Researcher: The target is a DNA-binding Xre family transcriptional regulator from an unclassified Paenibacillus, possibly just one domain of it: MLVWMLRQVMASRGIWSGAALARLLKEKAGYSLSAPSISALLSGQPRQMKAETLDALCTALECTPNDLWVFTPDSHIAEGGN

The starting binder is an antibody Fv: VH: QVQLQESGPGLVKPSETLSLTCTVSGGSVSNSKYLWGWIRQPPGKGLEWIGSISSEGWGLYNPSLKSRVTISVDTSKNQFSLKMNSMTAADTAVYYCARLQLYPIPFARLGFDLYFDYWGQGTLVTVSS VL: QSALTQPPSVSGAPGQRVAISCTGSSANIAAGNAVHWYQQLPRTAPKLLIYGSNKRPSGVPDRFSGSQSGTSASLVITGLQPEDEADYFCQSLLRFLLLLVFGTGTKVTVL

In silico complex, binder last:
Amino acid sequence: MLVWMLRQVMASRGIWSGAALARLLKEKAGYSLSAPSISALLSGQPRQMKAETLDALCTALECTPNDLWVFTPDSHIAEGGN
Amino acid sequence: QVQLQESGPGLVKPSETLSLTCTVSGGSVSNSKYLWGWIRQPPGKGLEWIGSISSEGWGLYNPSLKSRVTISVDTSKNQFSLKMNSMTAADTAVYYCARLQLYPIPFARLGFDLYFDYWGQGTLVTVSS
Amino acid sequence: QSALTQPPSVSGAPGQRVAISCTGSSANIAAGNAVHWYQQLPRTAPKLLIYGSNKRPSGVPDRFSGSQSGTSASLVITGLQPEDEADYFCQSLLRFLLLLVFGTGTKVTVL
């Protein structure tokens, strides 16, 4: 199971708002995301992401893709787990 | 040095909304280093975290209560507030406000924890007709 | 769900050592999260006693100490005094859920 950890990574950096994330993305990665796009990333796990967005997040937050998408194996196999 | 004080009604009727305010002195709710939290304790029972909020309005909520709870910050009054809808007798408790501090975990990359370093005195809220 | 389990009560005579366990799971204590401890004297608010598993805030006597290993944390009171009679709660963060969890609480009785 993949766990989306953006809010946790932001918290570890003392970042507690989408506006602060947007500023950090622009300042550190030269990358602009709209407020709705930031809100979507903060509200839940994305179904897909452009490589450049992932790169910008990692650059701005000084982290790796594995810090943002943590794989946690689950020992059970659920029939309805799609 | 930092002090927190809860205020609000001690009695709430069933199905109504609880509204509590925490006033901060000796510090500022707008300080981005901290979160501001609410905890409750039913008489003779343990502590339950309700939720917490940053000065910029980013909230963390106990999932079991999230549908009924709104936490807000008023930086101009140096206050933060709790609203809890649809109160029942099971919600009778002492309600505490508290400041939440970040703890960086040593030797853990991006590891962090949160703890409550200052607490208000608490206010008893009774849900009764 | 990941409760923090504490014994309901422990007791000791004045001057003795008591220990309070806080047992978690792989989702909290064993995941490397710290454990924090609060003292609640009768009819008062909780007060921070230990943070970061083993650090004392200013004003907390050094007879209080904390440790952490595996899925468990421990609060130790040496030189037990009558004023230590209180409820003690551990607390940690389930970091993946951003969920703050308190332990079940332990009443310390001084005999």

Where does it sit?

Modeller: Mainly on the target's R7 to S12 helical stretch, the loop carrying W16 and S17, and D67. Numbering is sequential along each chain; HC and LC mark the binder's heavy and light chains, and unlabelled residues are the target's. All structures and effects here are computed predictions and may not match real binding.

Researcher: HC R109, in CDR-H3, forms a salt bridge with D67. What does HC R109E do?

Modeller: It is predicted to weaken binding. No reliable pose emerges, but an acid facing D67 would probably replace attraction with repulsion.

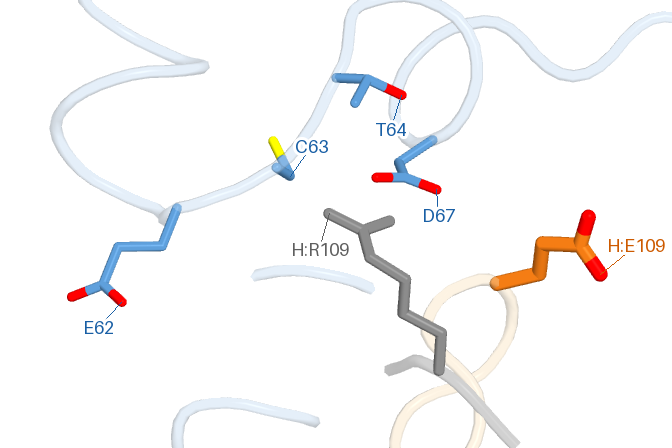
HC R109E laid onto the earlier pose near T64 and D67, with the old side chain gray, the new one orange and target residues blue. Only one of the repeated predictions is pictured each time, with dashes for its possible hydrogen bonds; the text counts only contacts that most of the models share.

Researcher: HC W58, in CDR-H2, lies against R7, M10, I15 and W16, and HC F112, in CDR-H3, against A11 and S12. What about HC W58S with HC F112R?

Modeller: That variant is expected to be a much weaker binder. Its placement is uncertain, and with two aromatic rings removed together, neither substitution can be singled out.

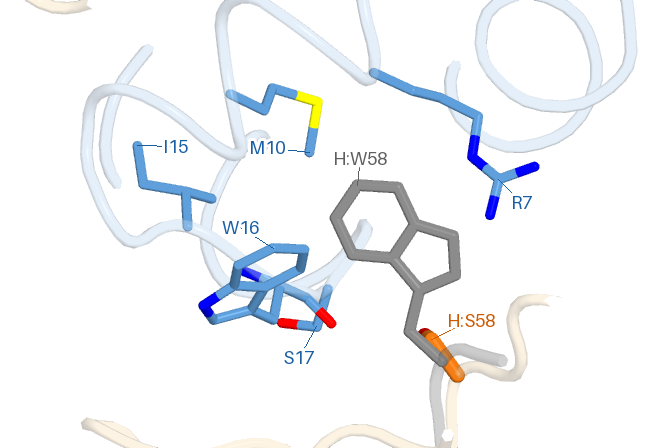
HC W58S laid onto the earlier pose beside R7, M10, I15 and W16.

Researcher: HC L114, in CDR-H3, rests on W16. And if it becomes HC L114V?

Modeller: The modelled interaction gets much weaker, leaving no dependable pose. Valine is also hydrophobic, but shorter and branched nearer the backbone, so it may fail to reach the indole ring.

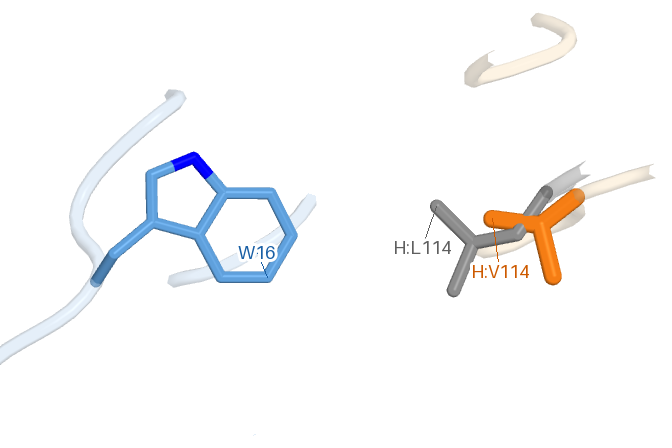
HC L114V with the target's W16.

Researcher: Suppose HC W58L comes with LC L98H, replacing a CDR-L3 leucine that touches R7 and Q8.

Modeller: The pair is expected to hurt. Both substitutions alter the packing around R7, but the pose is too uncertain to say which matters.

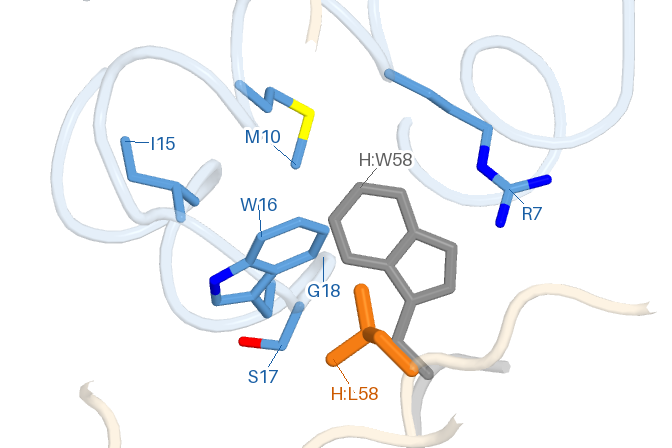
HC W58L laid onto the earlier pose near R7, M10 and W16.

Researcher: HC P104, in CDR-H3, has no lasting contact with the target. How does HC P104Q fare?

Modeller: It is predicted to boost binding, and this variant becomes the incumbent, the best design so far. Glutamine hydrogen-bonds to the backbone of S12. The likely benefit is a polar partner for the end of that helix, which proline's side chain cannot supply.

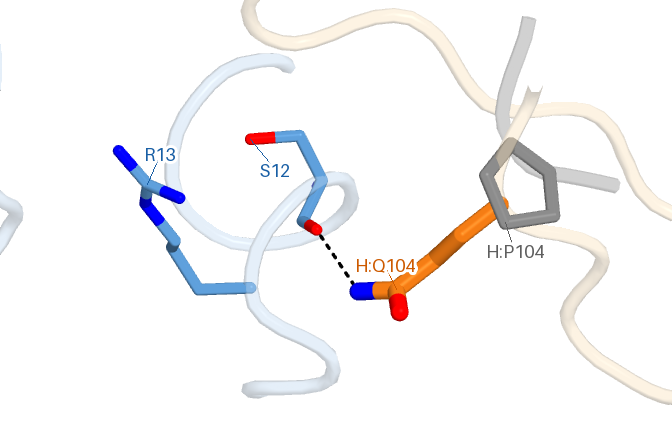
HC P104Q beside S12 and R13.

Researcher: In this incumbent, HC F112 covers Q8, A11 and S12. What happens with HC F112H?

Modeller: Predicted binding weakens sharply. Histidine sits against S12 and R13 and hydrogen-bonds to the S12 backbone, while HC Q104 loses its own bond there. New contacts from HC L60 to W16 and the HC R109 backbone to R13 do not compensate. The patch around A11 seems to prefer a large nonpolar ring.

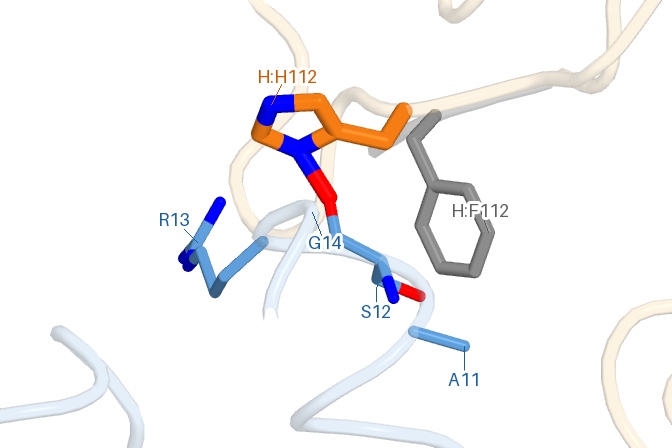
HC F112H near A11, S12 and R13, with the old binder laid onto the new pose.

Researcher: HC L110, in CDR-H3, leans on D67, and LC L98 on R7 and Q8. What of HC L110G plus LC L98I?

Modeller: Together they are predicted to diminish binding. Glycine only grazes S12 and R13, and isoleucine keeps Q8 but not R7. Either loss of packing could be responsible.

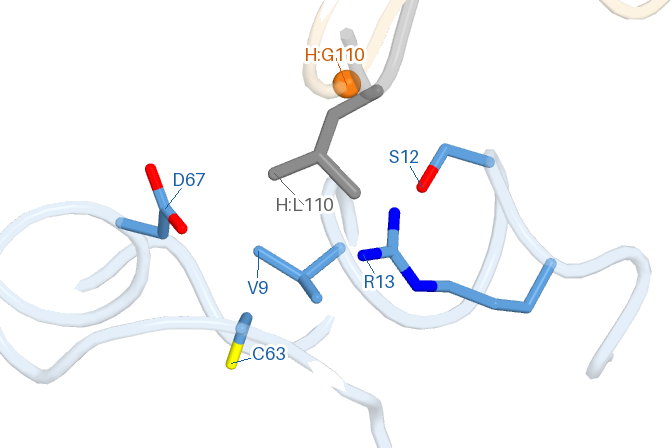
HC L110G with S12, R13 and D67.

Researcher: HC S54, in CDR-H2, touches W16 and hydrogen-bonds to its backbone, while HC A108, in CDR-H3, makes no steady contact. How about HC S54D with HC A108I?

Modeller: The modelled interaction gets stronger, so both join HC P104Q in the incumbent. Aspartate forms a salt bridge with R7 and both packs against and hydrogen-bonds to W16; isoleucine still has no steady partner. HC E56 trades its hydrogen bond to S17 for the G18 and A19 backbone, and HC L102 reaches A11, while HC W58 leaves M10 and HC G59 loses its backbone bond to R7. The charge pairing is a plausible cause, but neither substitution is tested alone.

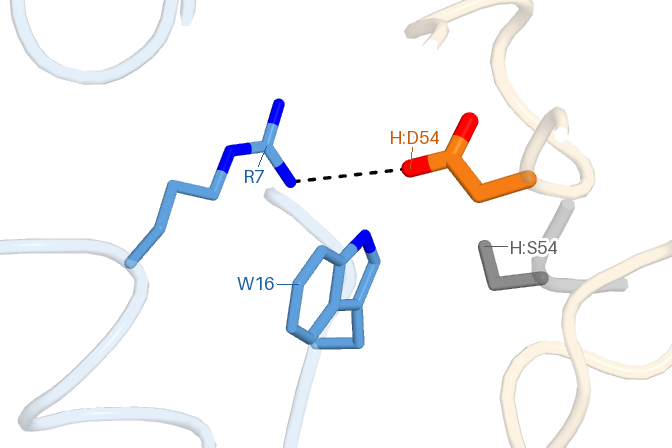
HC S54D with R7 and W16.

Researcher: Now HC W58 contacts R7 and W16, and LC L98 contacts Q8 and W16. What do HC W58D and LC L98V do?

Modeller: They are expected to hurt badly. The binder shifts, with aspartate hydrogen-bonding to S17 and the W16 backbone, and valine touching R7. Some packing appears elsewhere, but the HC D54 salt bridge to R7 goes. A third acid near HC D54 and HC E56 may be unfavorable, though the valine could also contribute.

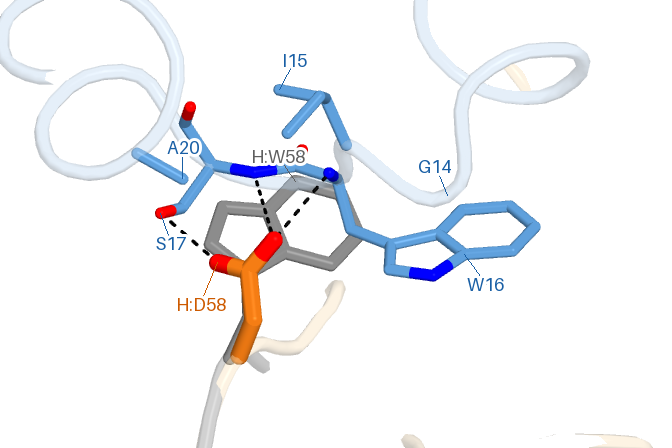
HC W58D near W16 and S17, with the old binder laid onto the new pose.

Researcher: HC G111, in CDR-H3, just brushes S12. What is the prediction for HC G111H?

Modeller: A much weaker binder. Histidine makes hardly any contact, while HC F112 loses S12 and LC F96 loses its backbone hydrogen bond to Q8. A side chain here may distort the loop.

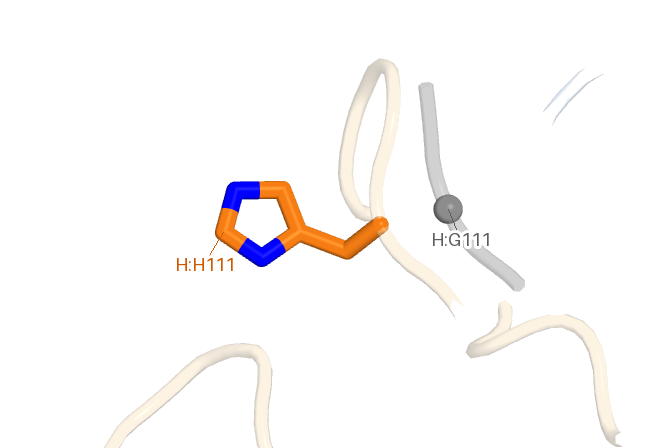
HC G111H, with no target residue close enough to be drawn.

Researcher: Back at the salt bridge between HC R109 and D67, what does HC R109G give?

Modeller: The modelled interaction gets weaker. A backbone hydrogen bond to R13 appears, but the bridge is gone. Since both glycine and glutamate fall short, the positive charge itself probably helps.

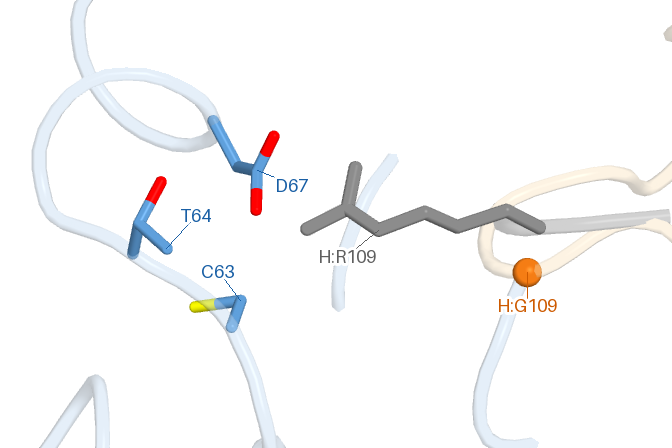
HC R109G near C63, T64 and D67.

Researcher: And HC G111K, at the glycine that skims S12?

Modeller: It is predicted to diminish binding greatly. Lysine scarcely meets the target, and three contacts vanish: HC D54's hydrogen bond to W16, HC Q104's packing on G14, and HC L110's on S12. Two different side chains now disturb other residues, suggesting that the loop needs glycine's small size or backbone freedom.

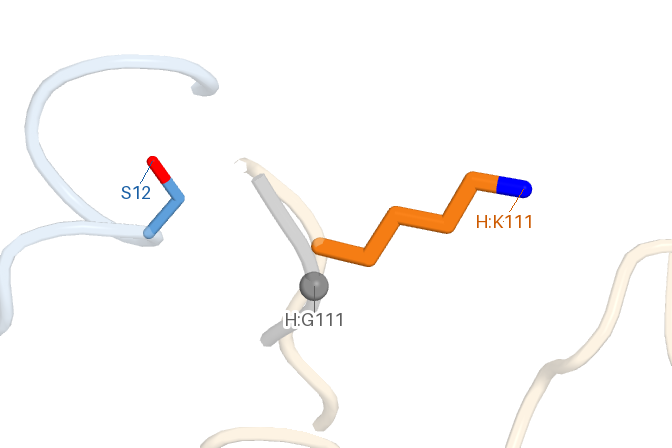
HC G111K beside S12.

Researcher: LC A30, in CDR-L1, has no persistent target contact. Does LC A30L change anything?

Modeller: Predicted binding is about the same, and the incumbent stays. Leucine finds no steady partner either, so its extra hydrophobic surface presumably goes unused.

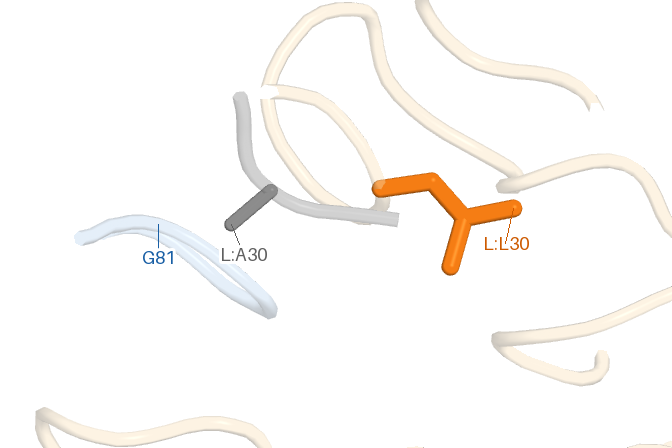
LC A30L with the target's G81.

Researcher: What if LC A30L is combined with HC L110K, where the leucine lies against S12 and D67?

Modeller: This is expected to be a weaker binder. Lysine touches S12 and C63 and hydrogen-bonds to the E62 backbone, but forms no salt bridge with D67. LC A30L still has no steady contact and is neutral alone, so the lysine is the likely cause. A nearby acid does not guarantee a charge pair.

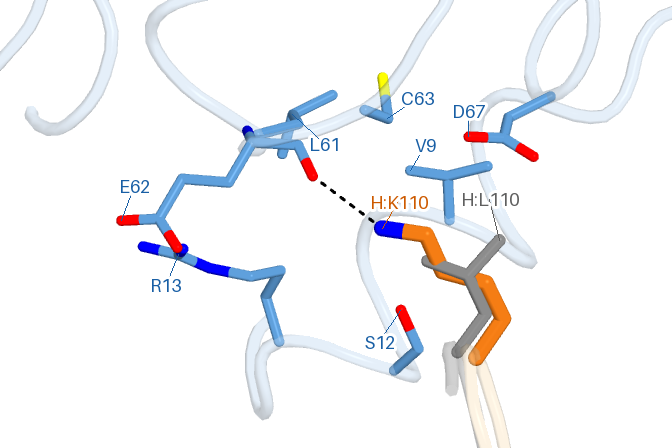
HC L110K among S12, E62, C63 and D67.

Researcher: HC W58 touches R7 and W16, and HC Q104 bonds to the S12 backbone and touches G14. How do HC W58F and HC Q104R fare?

Modeller: The combination is predicted to weaken binding. Phenylalanine keeps both contacts and adds S17, and arginine keeps the S12 bond but not G14. HC E56 bonds to S17 and HC L114 gains packing on W16, yet HC D54 loses its salt bridge and hydrogen bond, and HC L102 leaves A11. Those indirect losses may explain it, whichever substitution causes them.

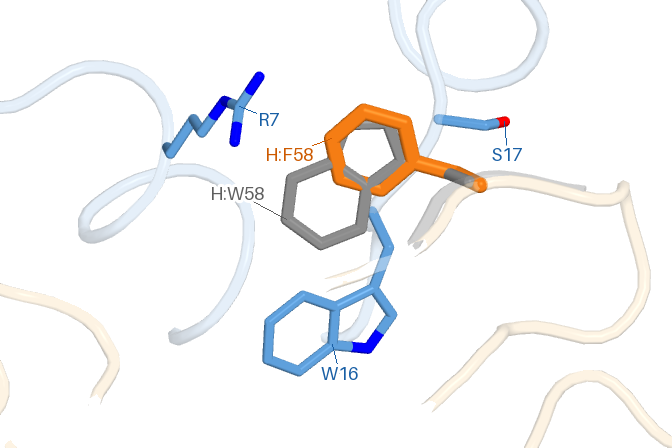
HC W58F with R7, W16 and S17, the old binder laid onto the new pose.

Researcher: Take HC L110M with LC L98F, where the leucines touch S12 and D67, and Q8 and W16, respectively.

Modeller: The pair is expected to hurt. Methionine exchanges D67 for V9, and phenylalanine spreads over R7, Q8, A11 and W16. Meanwhile HC D54 loses its hydrogen bond to W16 and HC Q104 leaves G14. The wider packing may come at the neighbors' expense, though the two effects cannot be separated.

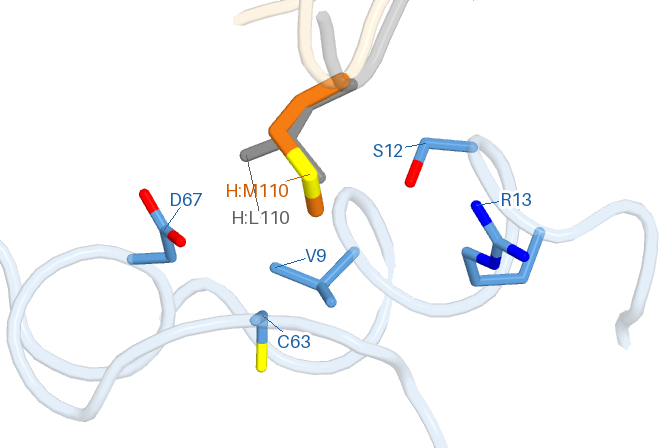
HC L110M near V9, S12 and D67.

Researcher: What about HC F112V, replacing the ring over Q8, A11 and S12?

Modeller: The modelled interaction gets far weaker. Valine keeps A11 and S12 but misses Q8, and the binder moves. HC W58 and HC E56 pick up contacts with S17, while HC D54 loses its bonds to R7 and W16. Taken with the histidine result, this suggests that both size and nonpolar character matter here.

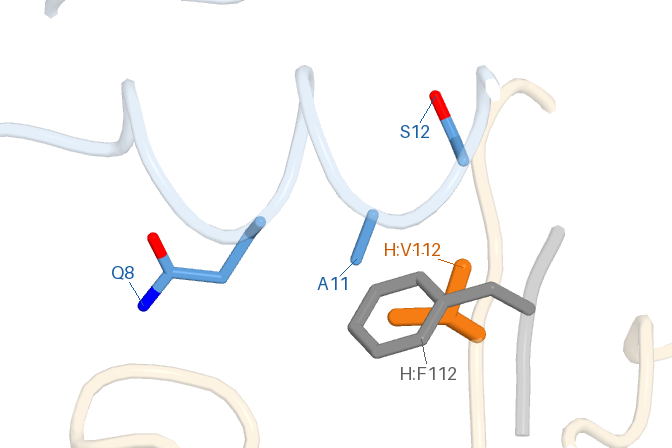
HC F112V against Q8, A11 and S12.

Researcher: And HC W58G alone, removing the side chain that rests on R7 and W16?

Modeller: It is predicted to strengthen binding and becomes the incumbent. Glycine makes only glancing contact with W16 and S17, but the binder resettles. HC E56 gains a salt bridge with R23 and a hydrogen bond to S17, and the HC G59 backbone bonds to R7 again, although HC D54 lets go of R7 and W16. Glycine may give CDR-H2 the room or flexibility to fit this way. Every other replacement here comes with a second substitution, so those variants never establish that tryptophan is needed.

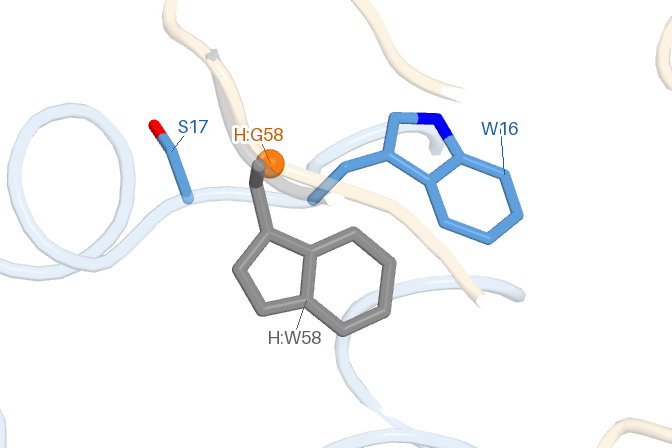
HC W58G near W16 and S17, with the old binder laid onto the new pose.

Researcher: Which design comes out best overall?

Modeller: The one carrying HC S54D, HC W58G, HC P104Q and HC A108I. It is expected to be a much stronger binder than the start, and its interface is predicted with confidence: VH: QVQLQESGPGLVKPSETLSLTCTVSGGSVSNSKYLWGWIRQPPGKGLEWIGSIDSEGGGLYNPSLKSRVTISVDTSKNQFSLKMNSMTAADTAVYYCARLQLYQIPFIRLGFDLYFDYWGQGTLVTVSS VL: QSALTQPPSVSGAPGQRVAISCTGSSANIAAGNAVHWYQQLPRTAPKLLIYGSNKRPSGVPDRFSGSQSGTSASLVITGLQPEDEADYFCQSLLRFLLLLVFGTGTKVTVL

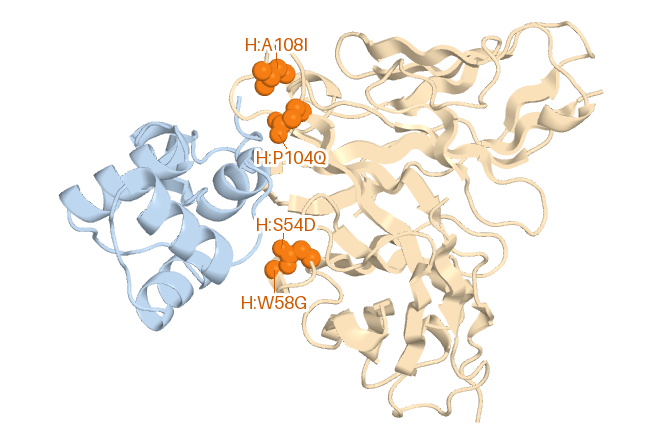
The whole final complex, with the target pale blue, the binder pale orange and side chains that differ from the start as orange spheres.

Researcher: So what does this target want from a binder?

Modeller: The predictions favor nonpolar packing surrounded by well-placed polar partners. HC L35, HC L60 and HC L114 gather around W16, and HC F112 lays a large nonpolar ring over A11 and S12. HC L110 rests on S12 and D67, LC L98 on R7 and Q8, and LC F96 on V3, M5 and I77 to G80, with a backbone bond to Q8.

Among polar contacts, they favor a positive HC R109 facing D67, an acidic HC E56 reaching S17 and R23, and HC Q104 hydrogen-bonding to the S12 backbone. Glycine suits HC 111 and also HC 58, next to where the HC G59 backbone bonds to R7 and W16. HC D54 and HC I108 make no steady contact in the final pose, so their separate value is unresolved.

They argue against removing or reversing the charge at HC 109, shortening HC L114, putting a smaller or more polar residue at HC 112, or adding bulk at HC 111. Keeping leucine at HC 110 and LC 98 also looks safer, though that evidence comes from paired substitutions.